# Mutating a nanobody against a Dyadobacter META domain protein

The target was a META domain-containing protein from Dyadobacter, and the sequence used may represent just one of its domains. The binding site lay mostly across strands, with a short helical stretch and a few loop residues alongside. The binder was a 121-residue nanobody.

Target sequence: MLTLALANLSCRQEASLQRDLELTGSWKLESIVEDNVQMPATNNQLVTSMVFKDKGELEARTASNFISGYYETGQQNTMQIAGGGTQRTETAWGERFINALPAIDHYELKPDRLILYYQNTNQLIFSRMIQ

Starting nanobody: QVQLQESGGGLVQAGGSLRLSCAASGRTDGINIMGWFRQAPGTEREFVAAINWGSGGAYYADSVKGRFTISIDKAKNTVYLQMNSLKPEDTAVYYCAAKAISSSGTSTQYWGQGTQVTVSS

Predicted structure:
Amino acid sequence: MLTLALANLSCRQEASLQRDLELTGSWKLESIVEDNVQMPATNNQLVTSMVFKDKGELEARTASNFISGYYETGQQNTMQIAGGGTQRTETAWGERFINALPAIDHYELKPDRLILYYQNTNQLIFSRMIQ
Amino acid sequence: QVQLQESGGGLVQAGGSLRLSCAASGRTDGINIMGWFRQAPGTEREFVAAINWGSGGAYYADSVKGRFTISIDKAKNTVYLQMNSLKPEDTAVYYCAAKAISSSGTSTQYWGQGTQVTVSS
């Protein structure tokens, strides 16, 4: 009786922790795909990132701007994002990133890769930031 | 294509309450999320609260949880922010935001012009 209860609890707890850790954390934008054209991030001048926090808060950064907002996820990897921030002048790269955020509708997640989809097949492709 | 008009800001003593309203007009049939952001002088604009228009699910920044409540009146296309137990650090311009699907099918975020909230100690 007690042994079965302990084994059950341990399995559920480990699975829940793994899922939470996979999306939350810091992600560096590696490339943008628009209309089937992949635009890789250029050198270190364009450090664009997102942080997914617990309980639906998020932050996003470009070289010029900071965005505070929220996200929610749902069944079949659906996602919604809304945010607001500073309005300093952007490069074309930063502008594409910021304009994509409210249009994101689903995601694909692997341990070191996050893809956020917007406007049909357009993509923001991230790698996990390693400290 | 979505216009947002905030109201209800003002001056209030610490510990007091205010209720902000934001009425949406124009092409409102595509609104799926409404919410509030704020910006104090010399700071970044920050998220305060949002509500999913369909589900009624509400989300809050940690700094306002337990003190602020967001709600909607769908018949009036209006979102409210009830702000209780106000603190001087809540002093800011509060902006309404709406996320909506445009005529082109693209989801876009719209902003109001802001309403000042000042909390005196």

Residues are numbered sequentially along each chain, without an antibody numbering scheme. Every structure and outcome here reflects a prediction model's view of the interface, and none was measured in a lab.

At the start, the nanobody's framework residues F37, E44, R45, F47 and W111 lay against the target around F66 to Y70 and G83 to T86. CDR1 and CDR2 met target Y70, E72 and Q80, while CDR3 reached A82, G83 and P102. A script chose the mutations, each time applying them to the running best.

## Round 1: I33->Q

Under I33->Q in CDR1, the predicted affinity moved downward. The isoleucine had rested against target Y70 and Q80, and with glutamine the model could not place the nanobody reliably. A flexible, polar amide was probably a poor substitute for a branched hydrocarbon beside the tyrosine ring.

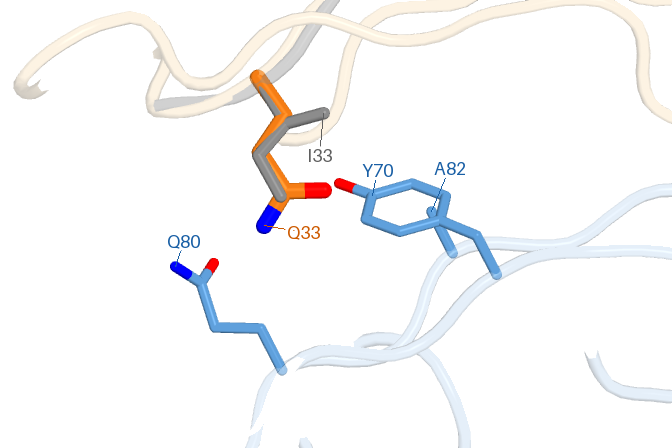
I33->Q laid onto the earlier pose near target Y70, Q80 and A82, with the old side chain gray, the new one orange and target residues blue. The close-ups each come from a single predicted structure, whose polar contacts are dashed; the text counts only contacts that most of the models share.

## Round 2: K99->V and S107->K

With K99->V and S107->K in CDR3, the binder was predicted to hold the target far more firmly, and both were carried forward. The old residues had each hydrogen bonded to the backbone of target P102, which K99 also leaned against. V99 instead nestled against target Q80 and A82. K107 lay along A103 and D105, hydrogen bonding to Q80 and the backbones of M79 and I104.

Elsewhere, binder Q109 gained contact with P102, and binder N32 lost its hydrogen bond to Q80. Valine plausibly suited the small, nonpolar A82, while lysine could reach carbonyls beyond serine's range. Since they arrived together, neither can take the credit alone.

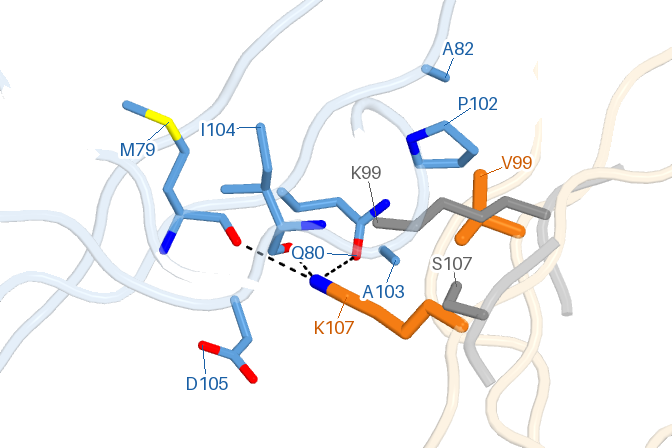
K99->V and S107->K with target M79, Q80, A82 and P102 to D105.

## Round 3: K107->Q

If tested, K107->Q would be expected to come out far behind the running best. The lysine had hydrogen bonded to target M79, Q80 and I104, whereas the glutamine variant had no dependable pose. Glutamine can donate hydrogen bonds too, so lysine's extra reach or its positive charge near target D105 likely mattered.

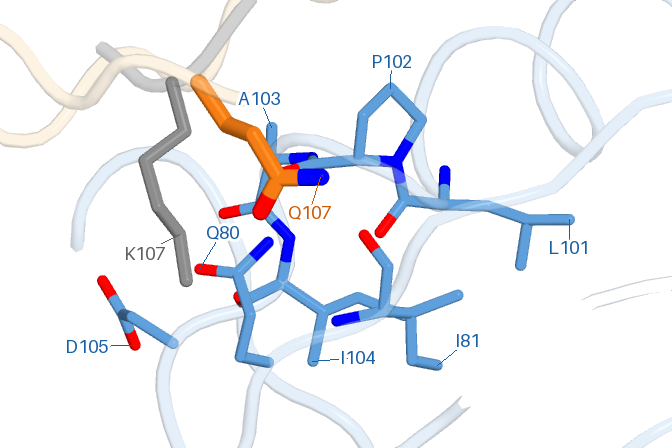
K107->Q laid onto the earlier pose near target Q80, A103, I104 and D105.

## Round 4: T106->L

Relative to the running best, T106->L in CDR3 made the modelled interaction much weaker. Threonine had only grazed target Q119, and leucine pressed against it more fully. The contacts do not explain the drop, though a nonpolar side chain may be a poor neighbour for that polar amide.

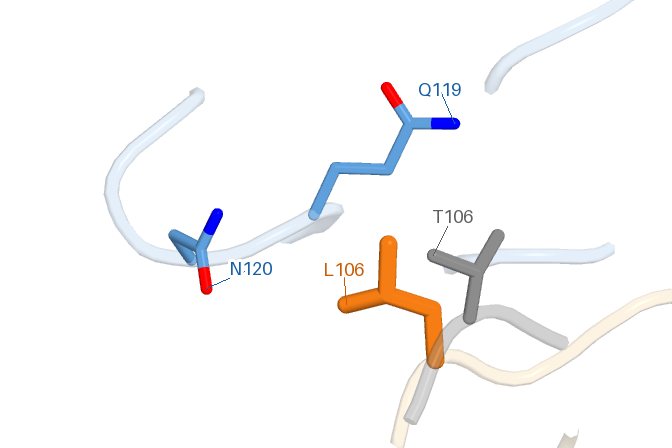
T106->L with target Q119 and N120.

## Round 5: T106->V

Under T106->V, the computed affinity fell, though less steeply than with leucine. Valine also made fuller contact with target Q119, but binder V99 lost touch with target A82. Valine has nearly the shape of threonine without the hydroxyl, so the two rounds suggest that both polarity and small size were useful here.

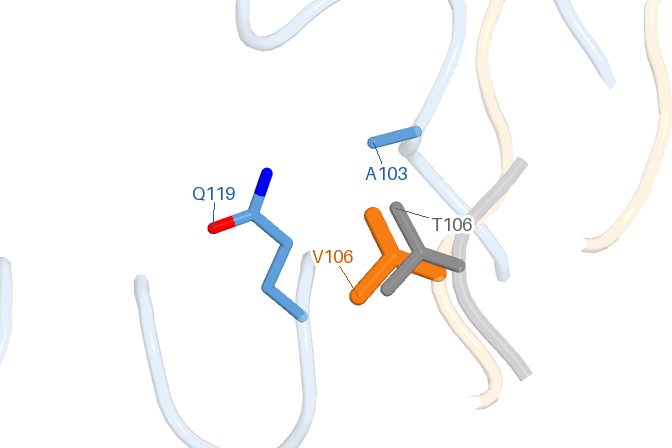
T106->V with target A103 and Q119.

## Round 6: Y59->L

With Y59->L in CDR2, the binder was predicted to hold the target much less firmly. The tyrosine had lain against target Y70 and E72, and the leucine variant could not be docked with confidence. That left no new contacts from which to read a cause.

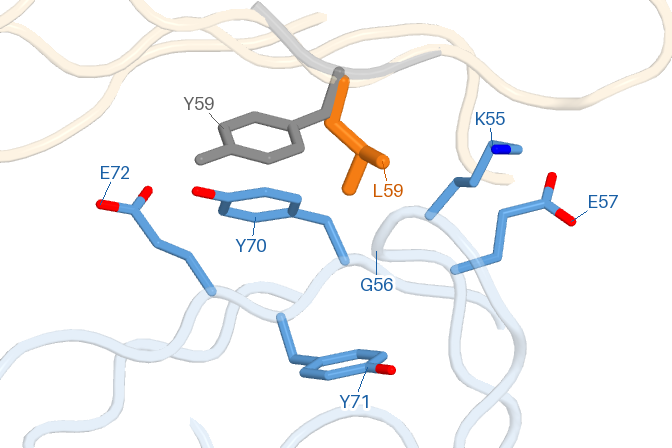
Y59->L laid onto the earlier pose near target K55, Y70 and E72.

## Round 7: Q109->I

In a test, Q109->I in CDR3 would be expected to trail the running best by a wide margin. Glutamine had fitted against target A82 and P102 while hydrogen bonding to the G83 backbone. Isoleucine's side chain cannot make that bond, which may be why the model found no convincing arrangement.

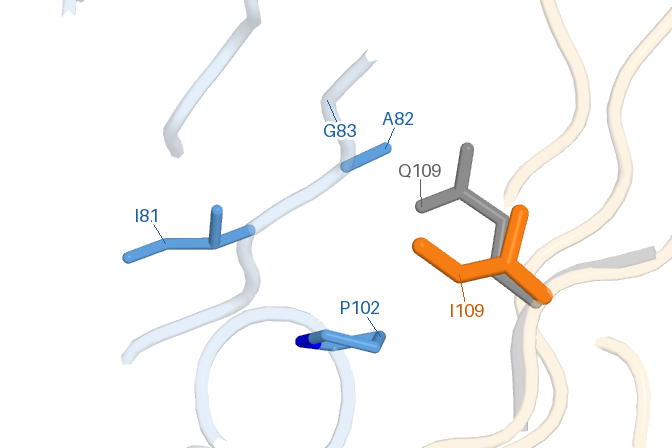
Q109->I laid onto the earlier pose near target A82, G83 and P102.

## Round 8: V99->L and Q109->I

Relative to the running best, V99->L with Q109->I made the predicted interaction far weaker. V99 had touched target Q80 and A82, and Q109 had bonded to G83, but the variant's placement was uncertain. Q109->I had already caused a large drop alone, so this said little about leucine at 99.

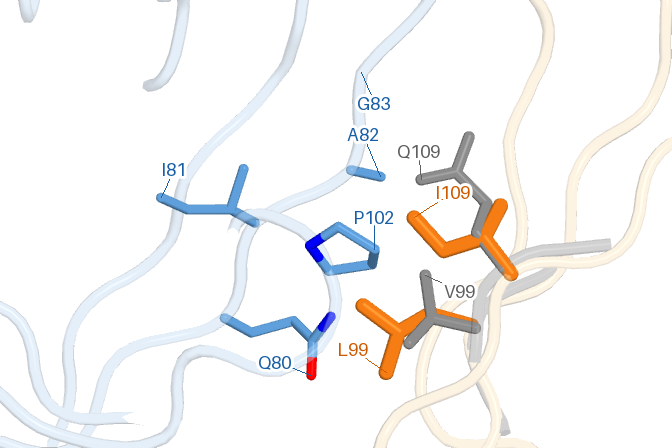
V99->L and Q109->I laid onto the earlier pose near target Q80, A82, G83 and P102.

## Round 9: Y59->W

Under Y59->W, the modelled affinity moved sharply downward. No trustworthy pose replaced the one in which tyrosine met target Y70 and E72. Keeping an aromatic ring was not enough, and the larger tryptophan may have crowded this part of the site.

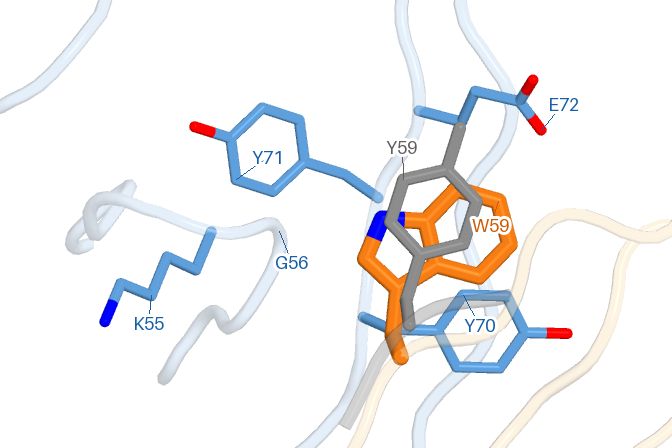
Y59->W with target K55, Y70 and E72.

## Round 10: I33->V

With I33->V, the binder's predicted grip was much looser, and its position became unclear. Valine keeps isoleucine's branching and nonpolar character but is a carbon shorter. Together with round 1, this suggests that filling the space against target Y70 and Q80 took both hydrophobicity and length.

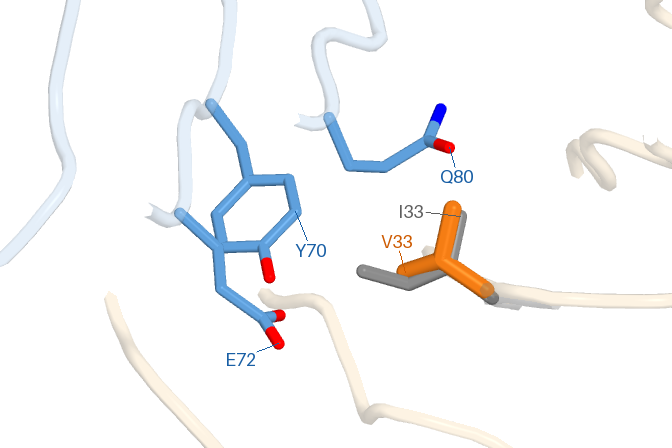
I33->V laid onto the earlier pose near target Y70, E72 and Q80.

## Round 11: N52->D

If tested, N52->D in CDR2 would be expected to finish well behind the running best. Asparagine had touched target E72 and hydrogen bonded to it, while the aspartate variant did not settle into a reliable pose. Replacing a hydrogen bond donor with a negative charge probably repelled the glutamate.

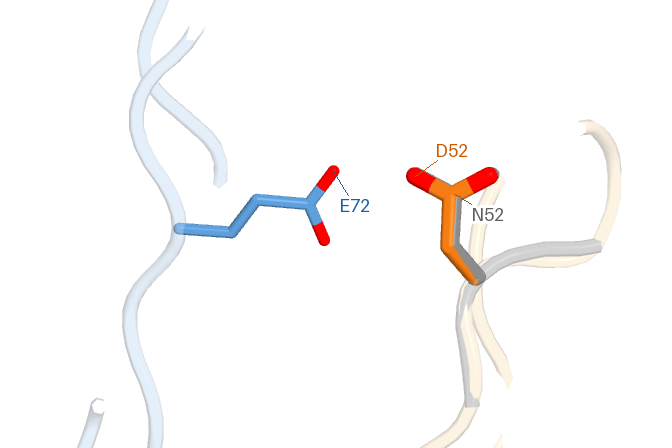
N52->D laid onto the earlier pose near target E72.

## Round 12: A50->V and Y59->L

Relative to the running best, A50->V with Y59->L in CDR2 made the computed interaction much weaker. The nanobody adopted a different pose. V50 touched target Y70, as alanine had, while L59 met Y70, Y71 and Q80 in place of tyrosine's Y70 and E72. Y59->L alone had already cost a great deal, so the valine's effect remained unclear.

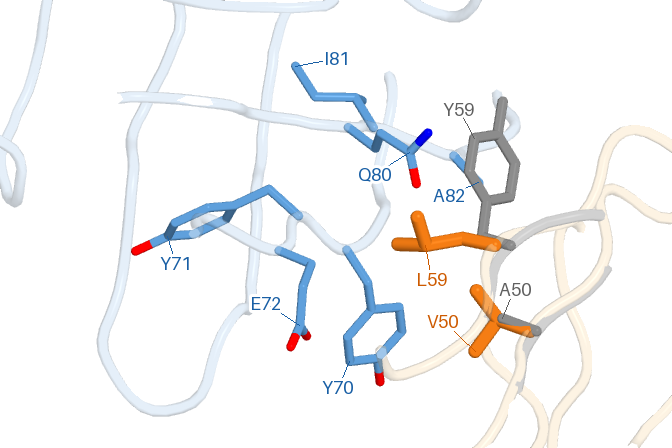
A50->V and Y59->L near target Y70, Y71, E72 and Q80, with the old binder laid onto the new pose.

## Round 13: T106->V and Q109->R

Under T106->V and Q109->R, the predicted affinity dropped steeply. The model gave no firm placement, so the light touch on target Q119 and the contacts with A82, G83 and P102 could not be followed. Arginine may have been too long for glutamine's spot, but T106->V carried a cost of its own, and arginine was never tried alone.

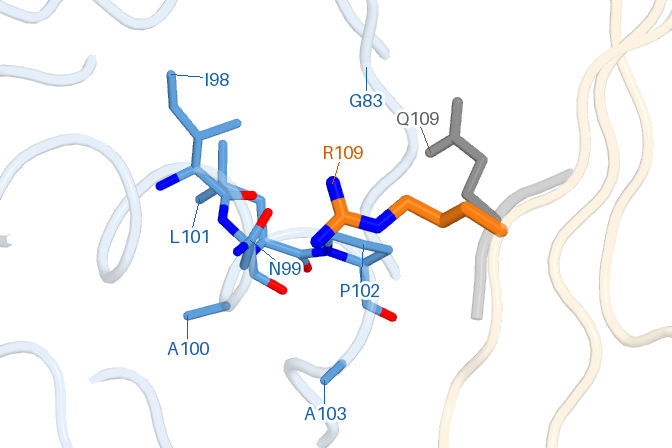
Q109->R laid onto the earlier pose near target G83, P102 and A103.

## Round 14: N52->S and A58->T

With N52->S and A58->T in CDR2, the binder was modelled to hold the target far less firmly. Serine only brushed target E72, without asparagine's hydrogen bond. Neither residue at 58 made lasting contact with the target. The lost bond is a plausible cause, although an indirect effect of T58 cannot be excluded.

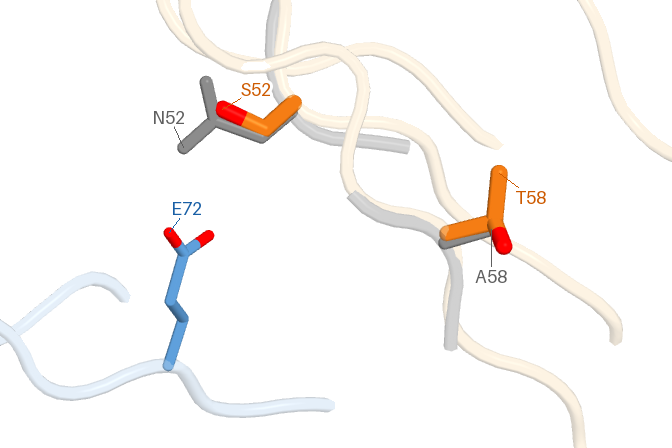
N52->S and A58->T with target E72.

## Round 15: Q109->F

Put to the test, Q109->F would be expected to fall far short of the running best. Its binding mode was unresolved. Like isoleucine, phenylalanine has no side-chain donor for the target's G83 backbone, and its rigid ring may also have fitted badly between A82 and P102.

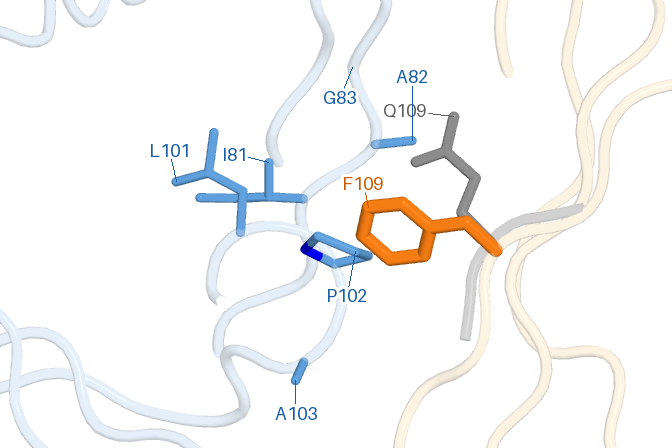
Q109->F laid onto the earlier pose near target A82, G83 and P102.

## Round 16: I101->R

Relative to the running best, I101->R in CDR3 made the predicted interaction stronger, and it was carried forward. Isoleucine had made no consistent contact with the target, but arginine formed a salt bridge with target D105. Binder K107 gained a salt bridge to D105 as well. A long, positive side chain apparently suited this acidic spot.

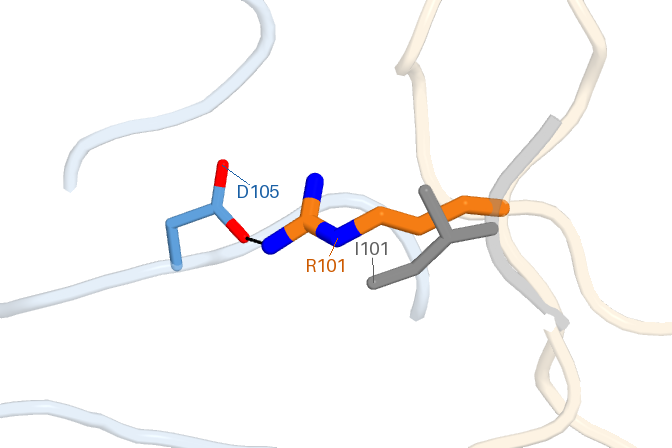
I101->R with target D105.

## Round 17: A50->N

Under A50->N, the computed affinity moved far downward. Alanine's methyl group had sat against target Y70, and with asparagine the model was unsure where the nanobody belonged. A larger, polar group probably fitted poorly so close to the ring.

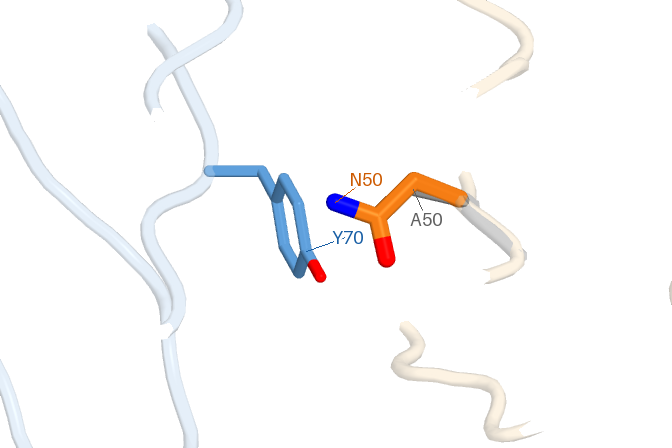
A50->N laid onto the earlier pose near target Y70.

## Round 18: Y59->G

With Y59->G, the binder was predicted to hold the target more firmly, and the mutation was kept. Tyrosine's contacts with target Y70 and E72 gave way to only a faint touch on K55 and Y70. Binder N32 regained its hydrogen bond to Q80, and binder F47 gained contact with S68. Meanwhile, R45 lost contact with target G84, R101 lost its salt bridge to D105, and K107 lost its hydrogen bond to Q80.

This mixed exchange does not fully explain the gain. Since leucine and tryptophan both fared badly, removing the side chain may have let the nanobody settle in a way that bulkier residues prevented.

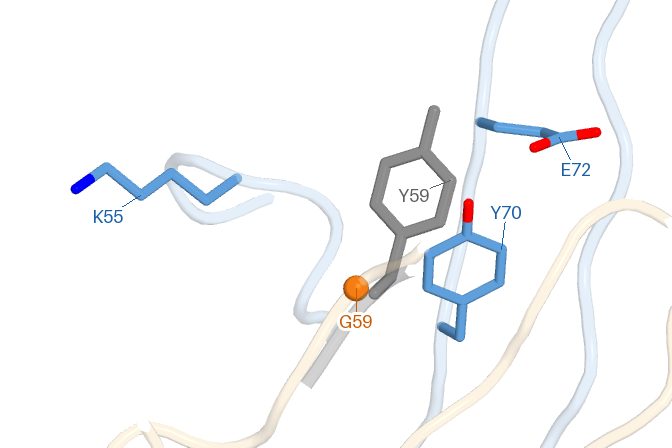
Y59->G with target K55, Y70 and E72.

## What this target wants from a binder

The best design combined Y59->G, K99->V, I101->R and S107->K. Its interface was confidently modelled, and it was predicted to bind far better than the starting nanobody.

Final nanobody: QVQLQESGGGLVQAGGSLRLSCAASGRTDGINIMGWFRQAPGTEREFVAAINWGSGGAGYADSVKGRFTISIDKAKNTVYLQMNSLKPEDTAVYYCAAVARSSSGTKTQYWGQGTQVTVSS

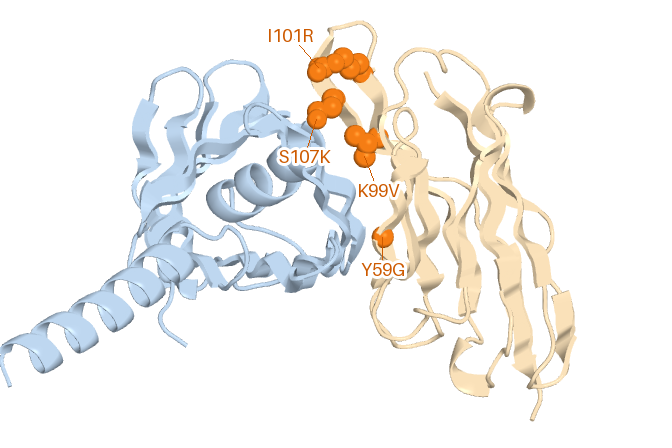
The final complex, with the target pale blue, the binder pale orange and the side chains that differ from the start as orange spheres.

Around target Y70, the predictions favored closely fitted nonpolar residues: isoleucine at binder position 33 and alanine at 50. Nearby, they favored glycine at 59 and asparagine at 52 as a hydrogen bond donor to target E72.

In CDR3, they favored glutamine at 109 to bond with the target's G83 backbone, and a small, polar threonine at 106 beside Q119. Lysine at 107 reached target A103 to D105, and valine at 99, only introduced alongside it, covered A82. Arginine at 101 was also favored, though its salt bridge to D105 did not persist in the final model.

Framework residues F37, E44, R45, F47 and W111 carried much of the remaining interface but were never mutated. Nor were binder D62 and K65, which stayed close to like charges on target E57 and K55.

The predictions argued against a negative charge facing target E72, a shorter or polar residue at binder position 33, asparagine at 50, and leucine or tryptophan at 59. They also disfavored giving up the lysine at 107 for glutamine, or putting hydrophobic side chains at 106 and 109.